# An antibody Fv against a Bacillota N-acetyltransferase

A phenylalanine on a loop of this N-acetyltransferase from Bacillota stood out in the site, because both chains of the starting antibody Fv leaned on it. Every structure and binding change described here is a computer model's prediction, and none was observed experimentally.

Target sequence: MNWEISRILDNQVGDFSSILMEATEWLRRTGKEMWTSEQVSVDSLLMVCAPEEMFLGYIDGVPAATMILQENDEIFWPDAPKGESLFLHKLSVRRRFAGTSLAVEMINWAKLKAKHDSKKFLRLDCAADRGKLCRFYEAQGFEKVREQVMFGTWPTAFYELATAY

Starting Fv: VH: EVKLEESGGGLVQPGRSMKLSCVASGFTISKYIGNWVRQSPEKGLEWIAQILPKSYGYETYYSDSVKGRFTISRDDSKSSVYLQMKNLRSEDMGIYYCTWTYKDETNWGQGTSVTVSS VL: DVVMTQTPLSLPVSLGDQASISCRSSQSLQATNGKDMLHWYLQKPGQSPKLLIHRVSNLESGVPDRFSGSGSGTDFTLKISRVEAEDLGVYFCSQNYNGIETFGGGTKLELK

A model of the two together, with the target as the first chain:
Amino acid sequence: MNWEISRILDNQVGDFSSILMEATEWLRRTGKEMWTSEQVSVDSLLMVCAPEEMFLGYIDGVPAATMILQENDEIFWPDAPKGESLFLHKLSVRRRFAGTSLAVEMINWAKLKAKHDSKKFLRLDCAADRGKLCRFYEAQGFEKVREQVMFGTWPTAFYELATAY
Amino acid sequence: EVKLEESGGGLVQPGRSMKLSCVASGFTISKYIGNWVRQSPEKGLEWIAQILPKSYGYETYYSDSVKGRFTISRDDSKSSVYLQMKNLRSEDMGIYYCTWTYKDETNWGQGTSVTVSS
Amino acid sequence: DVVMTQTPLSLPVSLGDQASISCRSSQSLQATNGKDMLHWYLQKPGQSPKLLIHRVSNLESGVPDRFSGSGSGTDFTLKISRVEAEDLGVYFCSQNYNGIETFGGGTKLELK
């Protein structure tokens, strides 16, 4: 099994969206909603991120995982200083590749990119009431630095990992 | 320069409806959170409604005082946010401001006045 | 819900006086990346509120340095070292720690 991670080509936003749409449907069926189909449509993704911020993971040349890496997060980290962080969003692995190490490899790649880009932190937010998800990020070396119900309804855990050492 | 212009206020009878509008210029609203805040002598500044950007599903949140009666909406192509107010009461009287948080700072319009009187 | 409590509600002064306004939140506003998520506004008669100090102590452009802000966690203070006529009006603190901005009840700074 060969895996590879790279920035998307401009014509791959559809592939990126389709992986997220699969995840959205699976999470809805299991009662663990994270995103709506509208939030992960091609149009919605392009409204808030550039293709240069979008990354695909491949298994044997087949697109299998997504992530977004951005230098700002105006919604959850509006107070973060410019230039200090990469923010990880929309990490997802296609269902038929669940049970592989690809999610861990995506995060490892993001850590190396943050270090290569001279960032102090790799940061993210996730649902604080999703214990398995929180433990997954903690197992990758992330530290929970804040927990707050955001917008009156979203129990949110805020995670960071130092990348400058 | 950020500029916010509210409109649509005026005199309305109790139990009736009114729609407020706010047009933003000087930035693109599509990535930001829009709000309505009202001010009355009795309660001061009171946040009443909020709408998140499309990337967060246009999710809406309301204070308990207006929930079920007011609806916030937005049209990113028109750089606008709206407040549909139904079943207005005397306690809804006040100055209504739209606000947008942009670069970690809240920006305010001049406000539009809503008078609820028979 | 984050409740913001201001004292005093009214602060009569003479020009040249020091003024001190207190704001207390029902929970900690401590941010990860610097000053707490606590802000101060001044509203002059007939005008909308204007941001004066953001994130506890950062003066907005054009705000004179006779204004200062301090505090952390749940307790915050705005001070004016020497009140001038242009400083009269209503001061509000606010927080946006949970993504929804809520406001204190206001403090009216007025001439004796």

Numbering runs sequentially along each chain, without an antibody scheme. Binder residues are marked heavy or light, and all others belong to the target.

## Light CDR3 and the F151 loop

The first variant changed G to N at light position 99, where the glycine only grazed target M150 and F151. The result was a large predicted loss. The complex could not be placed with confidence, so there were no new contacts to read. This loop may have needed glycine's small size or backbone freedom.

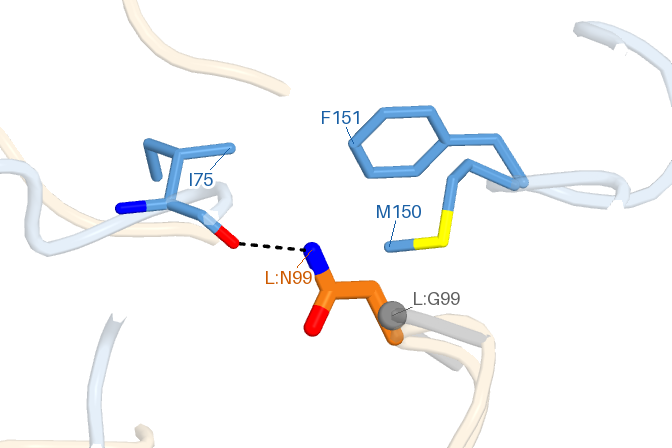
G to N at light position 99 beside I75, M150 and F151, with the old residue gray, the new one orange and target residues blue. The close-ups each come from a single predicted structure, whose polar contacts are dashed; only those that persist from model to model count as bonds in the text.

The same glycine, at the edge of M150 and F151, was next changed from G to T at light position 99. This variant was expected to be a much weaker binder than the start. Threonine rested against F151 and light N98 reached M150, but heavy K31, Y32 and I33 lost contact with target V48, E74 and F151 respectively. A side chain here probably cost more to accommodate than it returned.

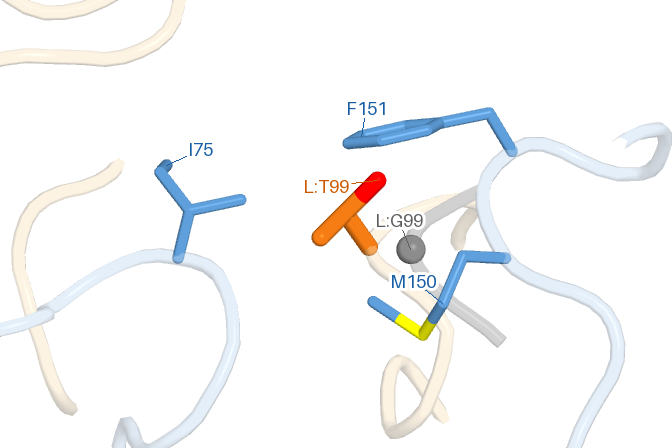
G to T at light position 99, with target I75, M150 and F151.

## Heavy CDR2 and the helical patch

Another glycine, which just brushed target Q39, was changed from G to L at heavy position 57. The predicted effect was positive, and this variant became the current lead. Leucine settled against Q39, S44, M47 and V48. Heavy Y58 also reached M47, while heavy Y56 and heavy Y61 gained hydrogen bonds to D73 and W154. Covering the nonpolar M47 and V48 likely helped outweigh the loss of heavy CDR1 contacts with V48, E74 and F151.

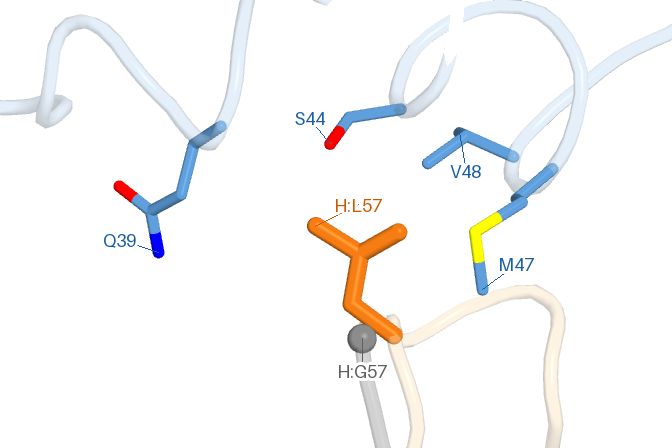
G to L at heavy position 57 among target Q39, S44, M47 and V48, with the old binder overlaid on the new pose.

## Light CDR1 between D79 and Q148

With that leucine retained, the next change was A to L at light position 31, where alanine had made only glancing contact with target D79. It brought a predicted gain, so the current lead now carried both leucines. The new side chain lay against Q148 and the pose shifted. Heavy Y102 gained packing and a hydrogen bond with E74, although light Q27 lost its bond to Q148, contacts with W77 and P78 disappeared, and heavy D104 approached the like-charged D79. The benefit may have come from the repositioning as well as the leucine's own packing.

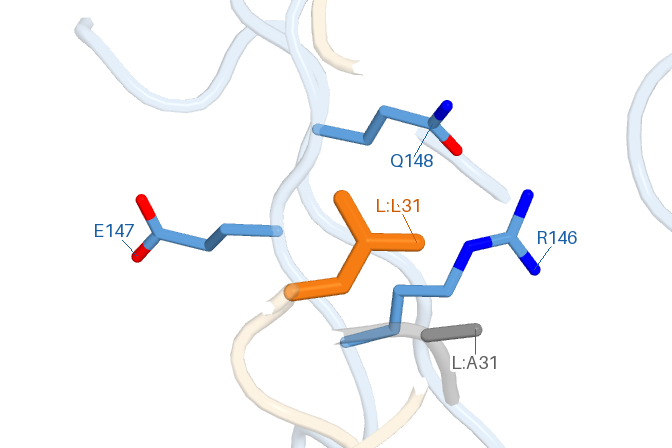
A to L at light position 31 beside target R146, E147 and Q148, with the old binder overlaid on the new pose.

## The heavy chain and the D73 to F76 loop

Changing Y to L at heavy position 102 replaced the tyrosine that lay against target E74 and hydrogen-bonded to it. The variant was expected to be a weaker binder than the current lead. Leucine found no lasting contact, and both the light K35 salt bridge to D79 and the light I100 contact with G152 disappeared. Tyrosine's reach and hydroxyl probably suited the carboxylate better.

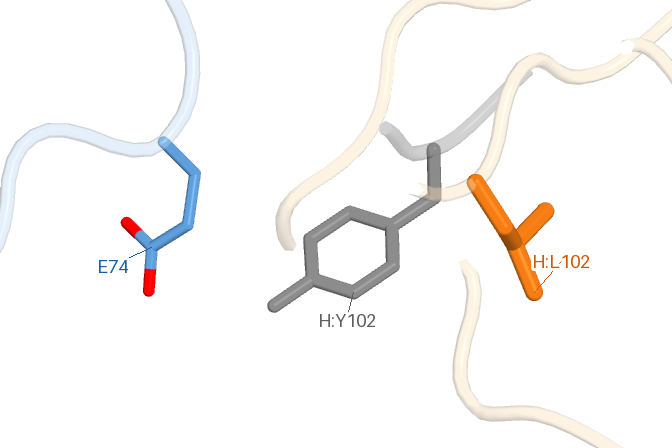
Y to L at heavy position 102, with target E74.

Next came Y to K at heavy position 56, whose ring sat on target I75 and F76 while the residue hydrogen-bonded to D73. The predicted effect was strongly negative. No reliable pose emerged. A positive charge might seem suited to this acidic loop, but it apparently could not replace a ring that combined packing with hydrogen bonding.

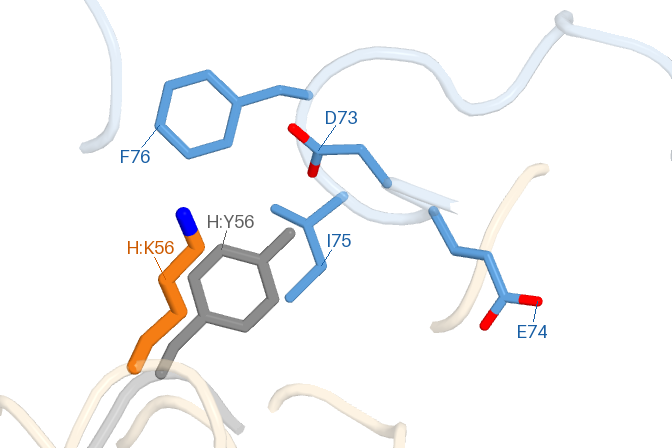
Y to K at heavy position 56 near target D73, E74, I75 and F76, with the variant overlaid on the earlier pose.

The change from I to F at heavy position 33 enlarged a side chain that touched target I75. A large predicted loss followed. Phenylalanine still touched I75, but heavy L52 moved from F151 to I75, heavy P53 left I75, and heavy Y56 traded its bond to D73 for one to the E74 backbone. The extra bulk seemed to disturb the neighbouring heavy CDR2.

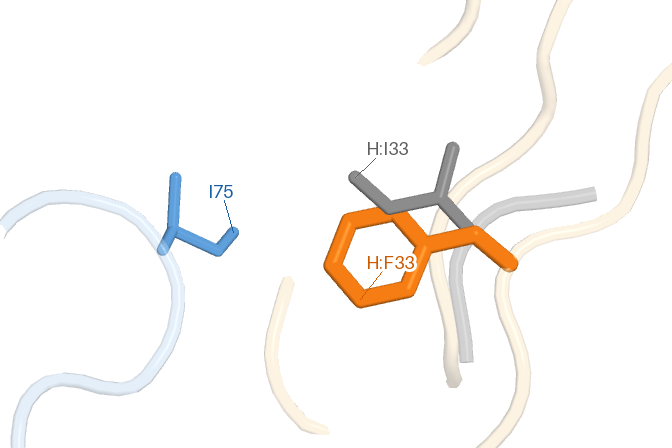
I to F at heavy position 33, with target I75.

## Heavy CDR2 around Q39 and I75

Changing E to D at heavy position 59 shortened a glutamate that hydrogen-bonded to target Q39. The predicted effect was about neutral, and the current lead stayed. Aspartate held no consistent contact with the target, suggesting that the bond had contributed little.

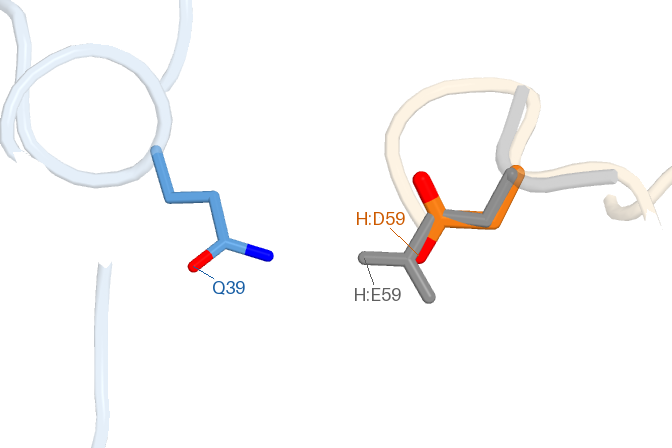
E to D at heavy position 59, with target Q39.

The charge of that Q39 partner was then reversed, with E to R at heavy position 59. This was expected to be a far weaker binder. Arginine lay against W154 and the pose moved. Some contacts formed elsewhere, but heavy L57 came off S44 and M47, and heavy Y56 lost its bond to D73. Fitting the long side chain probably displaced more valuable interactions.

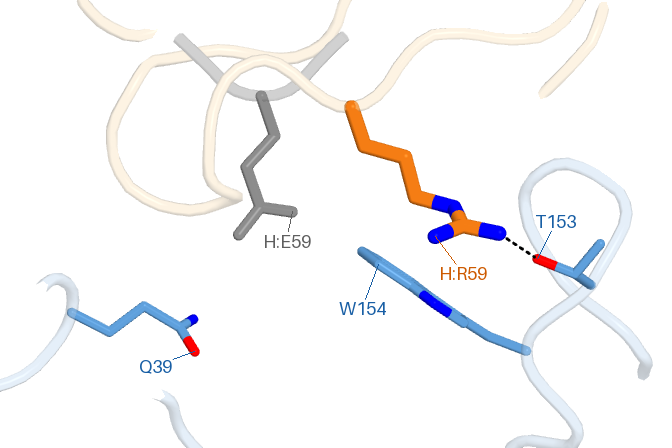
E to R at heavy position 59, with target Q39, T153 and W154.

An aromatic ring replaced the same Q39-bonded glutamate in the change from E to Y at heavy position 59. The predicted loss was large. Tyrosine both bonded to Q39 and packed against it, yet heavy L52 lost F151, heavy P53 lost I75 and heavy Y56 lost F76. As with arginine, a bigger residue appeared to unsettle the rest of the loop.

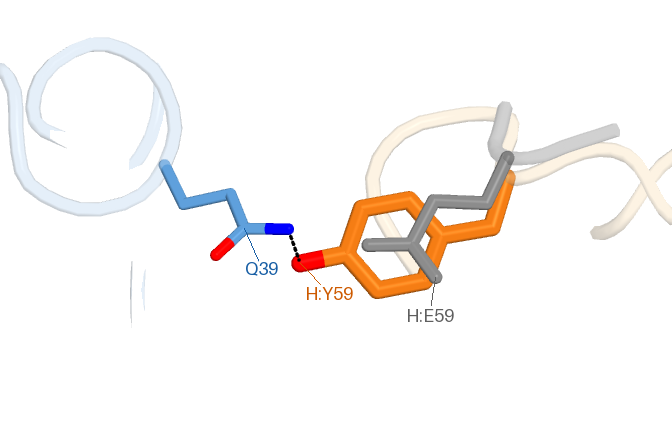
E to Y at heavy position 59, with target Q39.

The change from Y to L at heavy position 56 put an aliphatic side chain where tyrosine had met target D73, I75 and F76. Its predicted effect was sharply negative. The binder had no dependable placement. Taken with the lysine variant, this suggested that neither charge nor hydrophobicity alone could stand in for tyrosine.

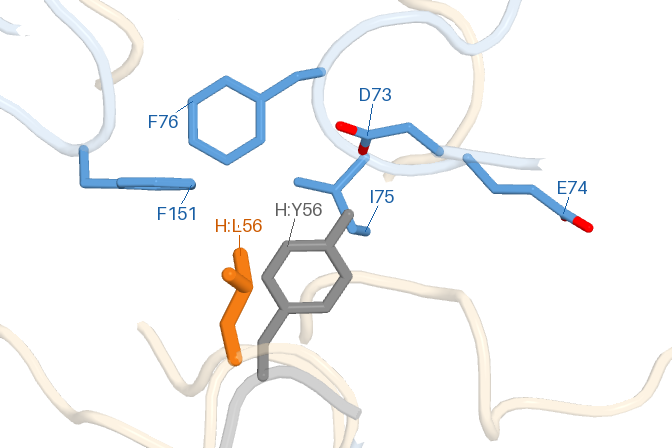
Y to L at heavy position 56, with target D73, E74, I75, F76 and F151.

## Light CDR3 along Q148 to G152

Changing N to D at light position 96 added a charge to a residue that scarcely reached target Q148. The variant was expected to be a much weaker binder. Aspartate made no stable target contact, heavy Y102 lost its bond to E74, and light N33 left R146. These contacts did not readily explain so large an effect.

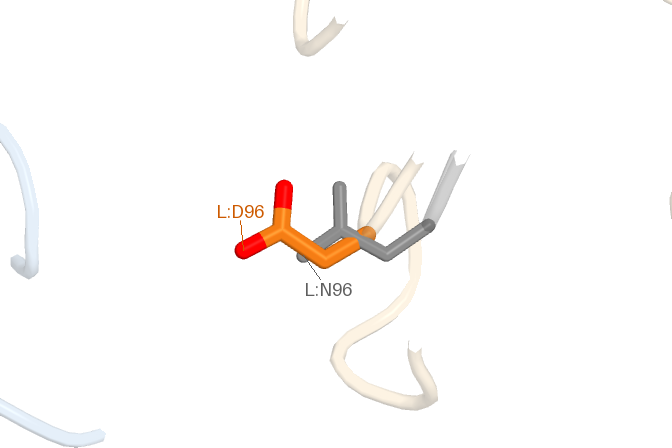
N to D at light position 96, with the old binder overlaid on the new pose and no target residue near enough to draw.

The next change was N to W at light position 98, where asparagine touched target V149 and shared a backbone-to-backbone hydrogen bond with G152. It produced a large predicted loss. No trustworthy pose was found. Backbone pairing needs a close approach, which may have left no room for tryptophan.

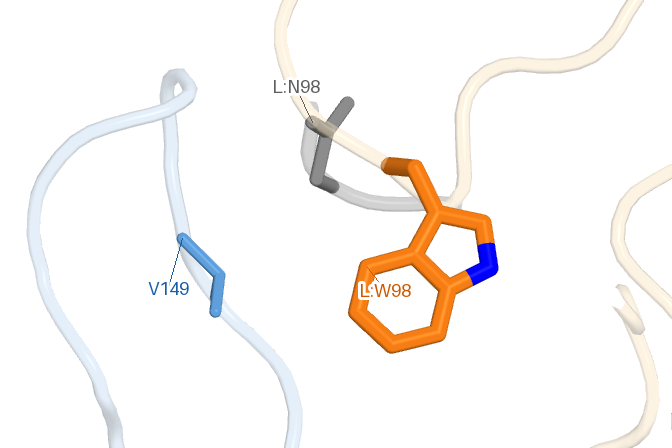
N to W at light position 98 beside target V149, with the variant overlaid on the earlier pose.

## The helical patch and the Q148 strand

Changing L to W at heavy position 57 enlarged the residue nestled among target Q39, S44, M47 and V48. The predicted effect was strongly negative. The pose became uncertain, so the reason was only a guess: the patch offered more space than glycine filled, but perhaps too little for a rigid indole.

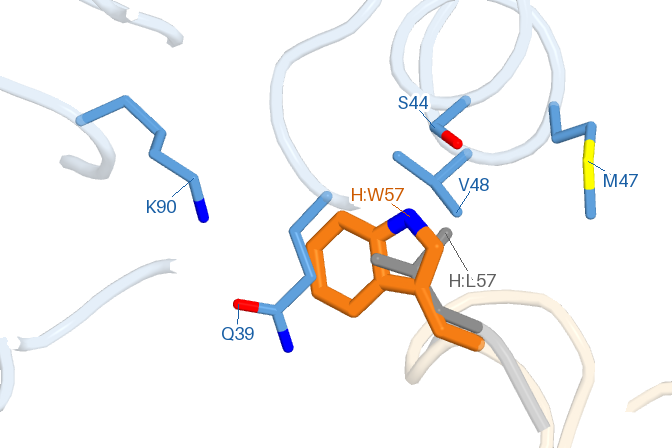
L to W at heavy position 57, with target Q39, S44, M47, V48 and K90.

The leucine resting on target Q148 was then changed from L to D at light position 31. A far weaker binder was expected. Aspartate sat close to D79, while light T32 lost its bond to the E147 backbone, light N33 left R146, and heavy Y61 lost its bond to W154. Repulsion between the carboxylates, together with lost packing, was the likely cause.

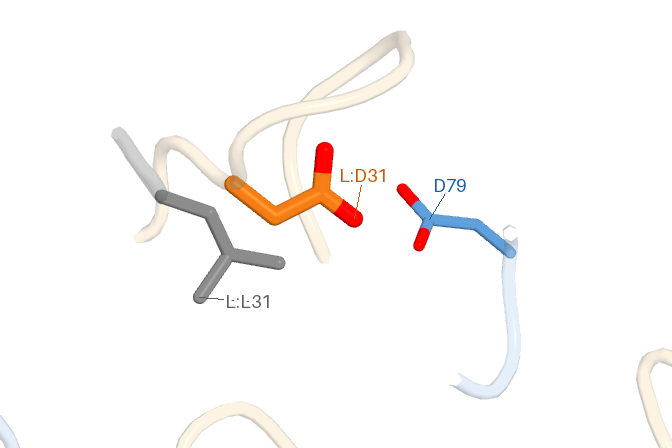
L to D at light position 31 near target D79, with the old binder overlaid on the new pose.

Changing E to Q at heavy position 59 removed the charge from the glutamate bonded to target Q39 while keeping its size. There was no clear predicted gain or loss, and glutamate was retained. Glutamine only skimmed Q39. Across the variants here, size seemed to matter more than the negative charge or the hydrogen bond.

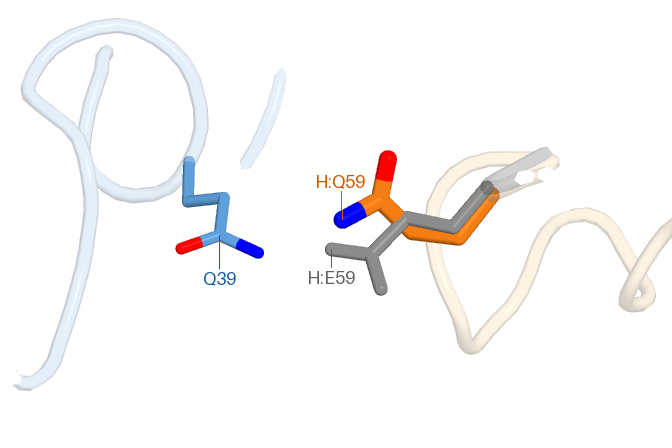
E to Q at heavy position 59, with target Q39.

## The whole interface

The best design overall combined G to L at heavy position 57 with A to L at light position 31. It was expected to be a much stronger binder than the start, and its interface was modelled with confidence.

Final Fv: VH: EVKLEESGGGLVQPGRSMKLSCVASGFTISKYIGNWVRQSPEKGLEWIAQILPKSYLYETYYSDSVKGRFTISRDDSKSSVYLQMKNLRSEDMGIYYCTWTYKDETNWGQGTSVTVSS VL: DVVMTQTPLSLPVSLGDQASISCRSSQSLQLTNGKDMLHWYLQKPGQSPKLLIHRVSNLESGVPDRFSGSGSGTDFTLKISRVEAEDLGVYFCSQNYNGIETFGGGTKLELK

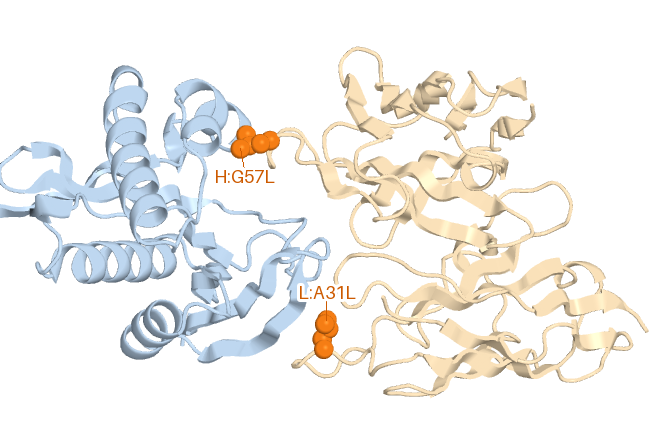
The final complex, with the target pale blue, the binder pale orange and side chains that differ from the start as orange spheres.

The predictions favored medium-sized nonpolar side chains at two places: leucine at heavy 57 against target M47 and V48, and leucine at light 31 against Q148. On the D73 to F76 loop they favored tyrosines at heavy 56 and heavy 102, each able to pack and hydrogen-bond, with isoleucine at heavy 33 beside I75. Near the F151 loop, they favored keeping light N96, light N98 and light G99. Heavy 59 accepted E, D or Q about equally.

They disfavored extra bulk at heavy 33, heavy 59 and light 98, tryptophan at heavy 57, either side chain tried at light 99, and aspartate at light 96 or at light 31 near target D79. A new local contact did not earn a predicted gain when heavy CDR2 lost part of its hold in exchange.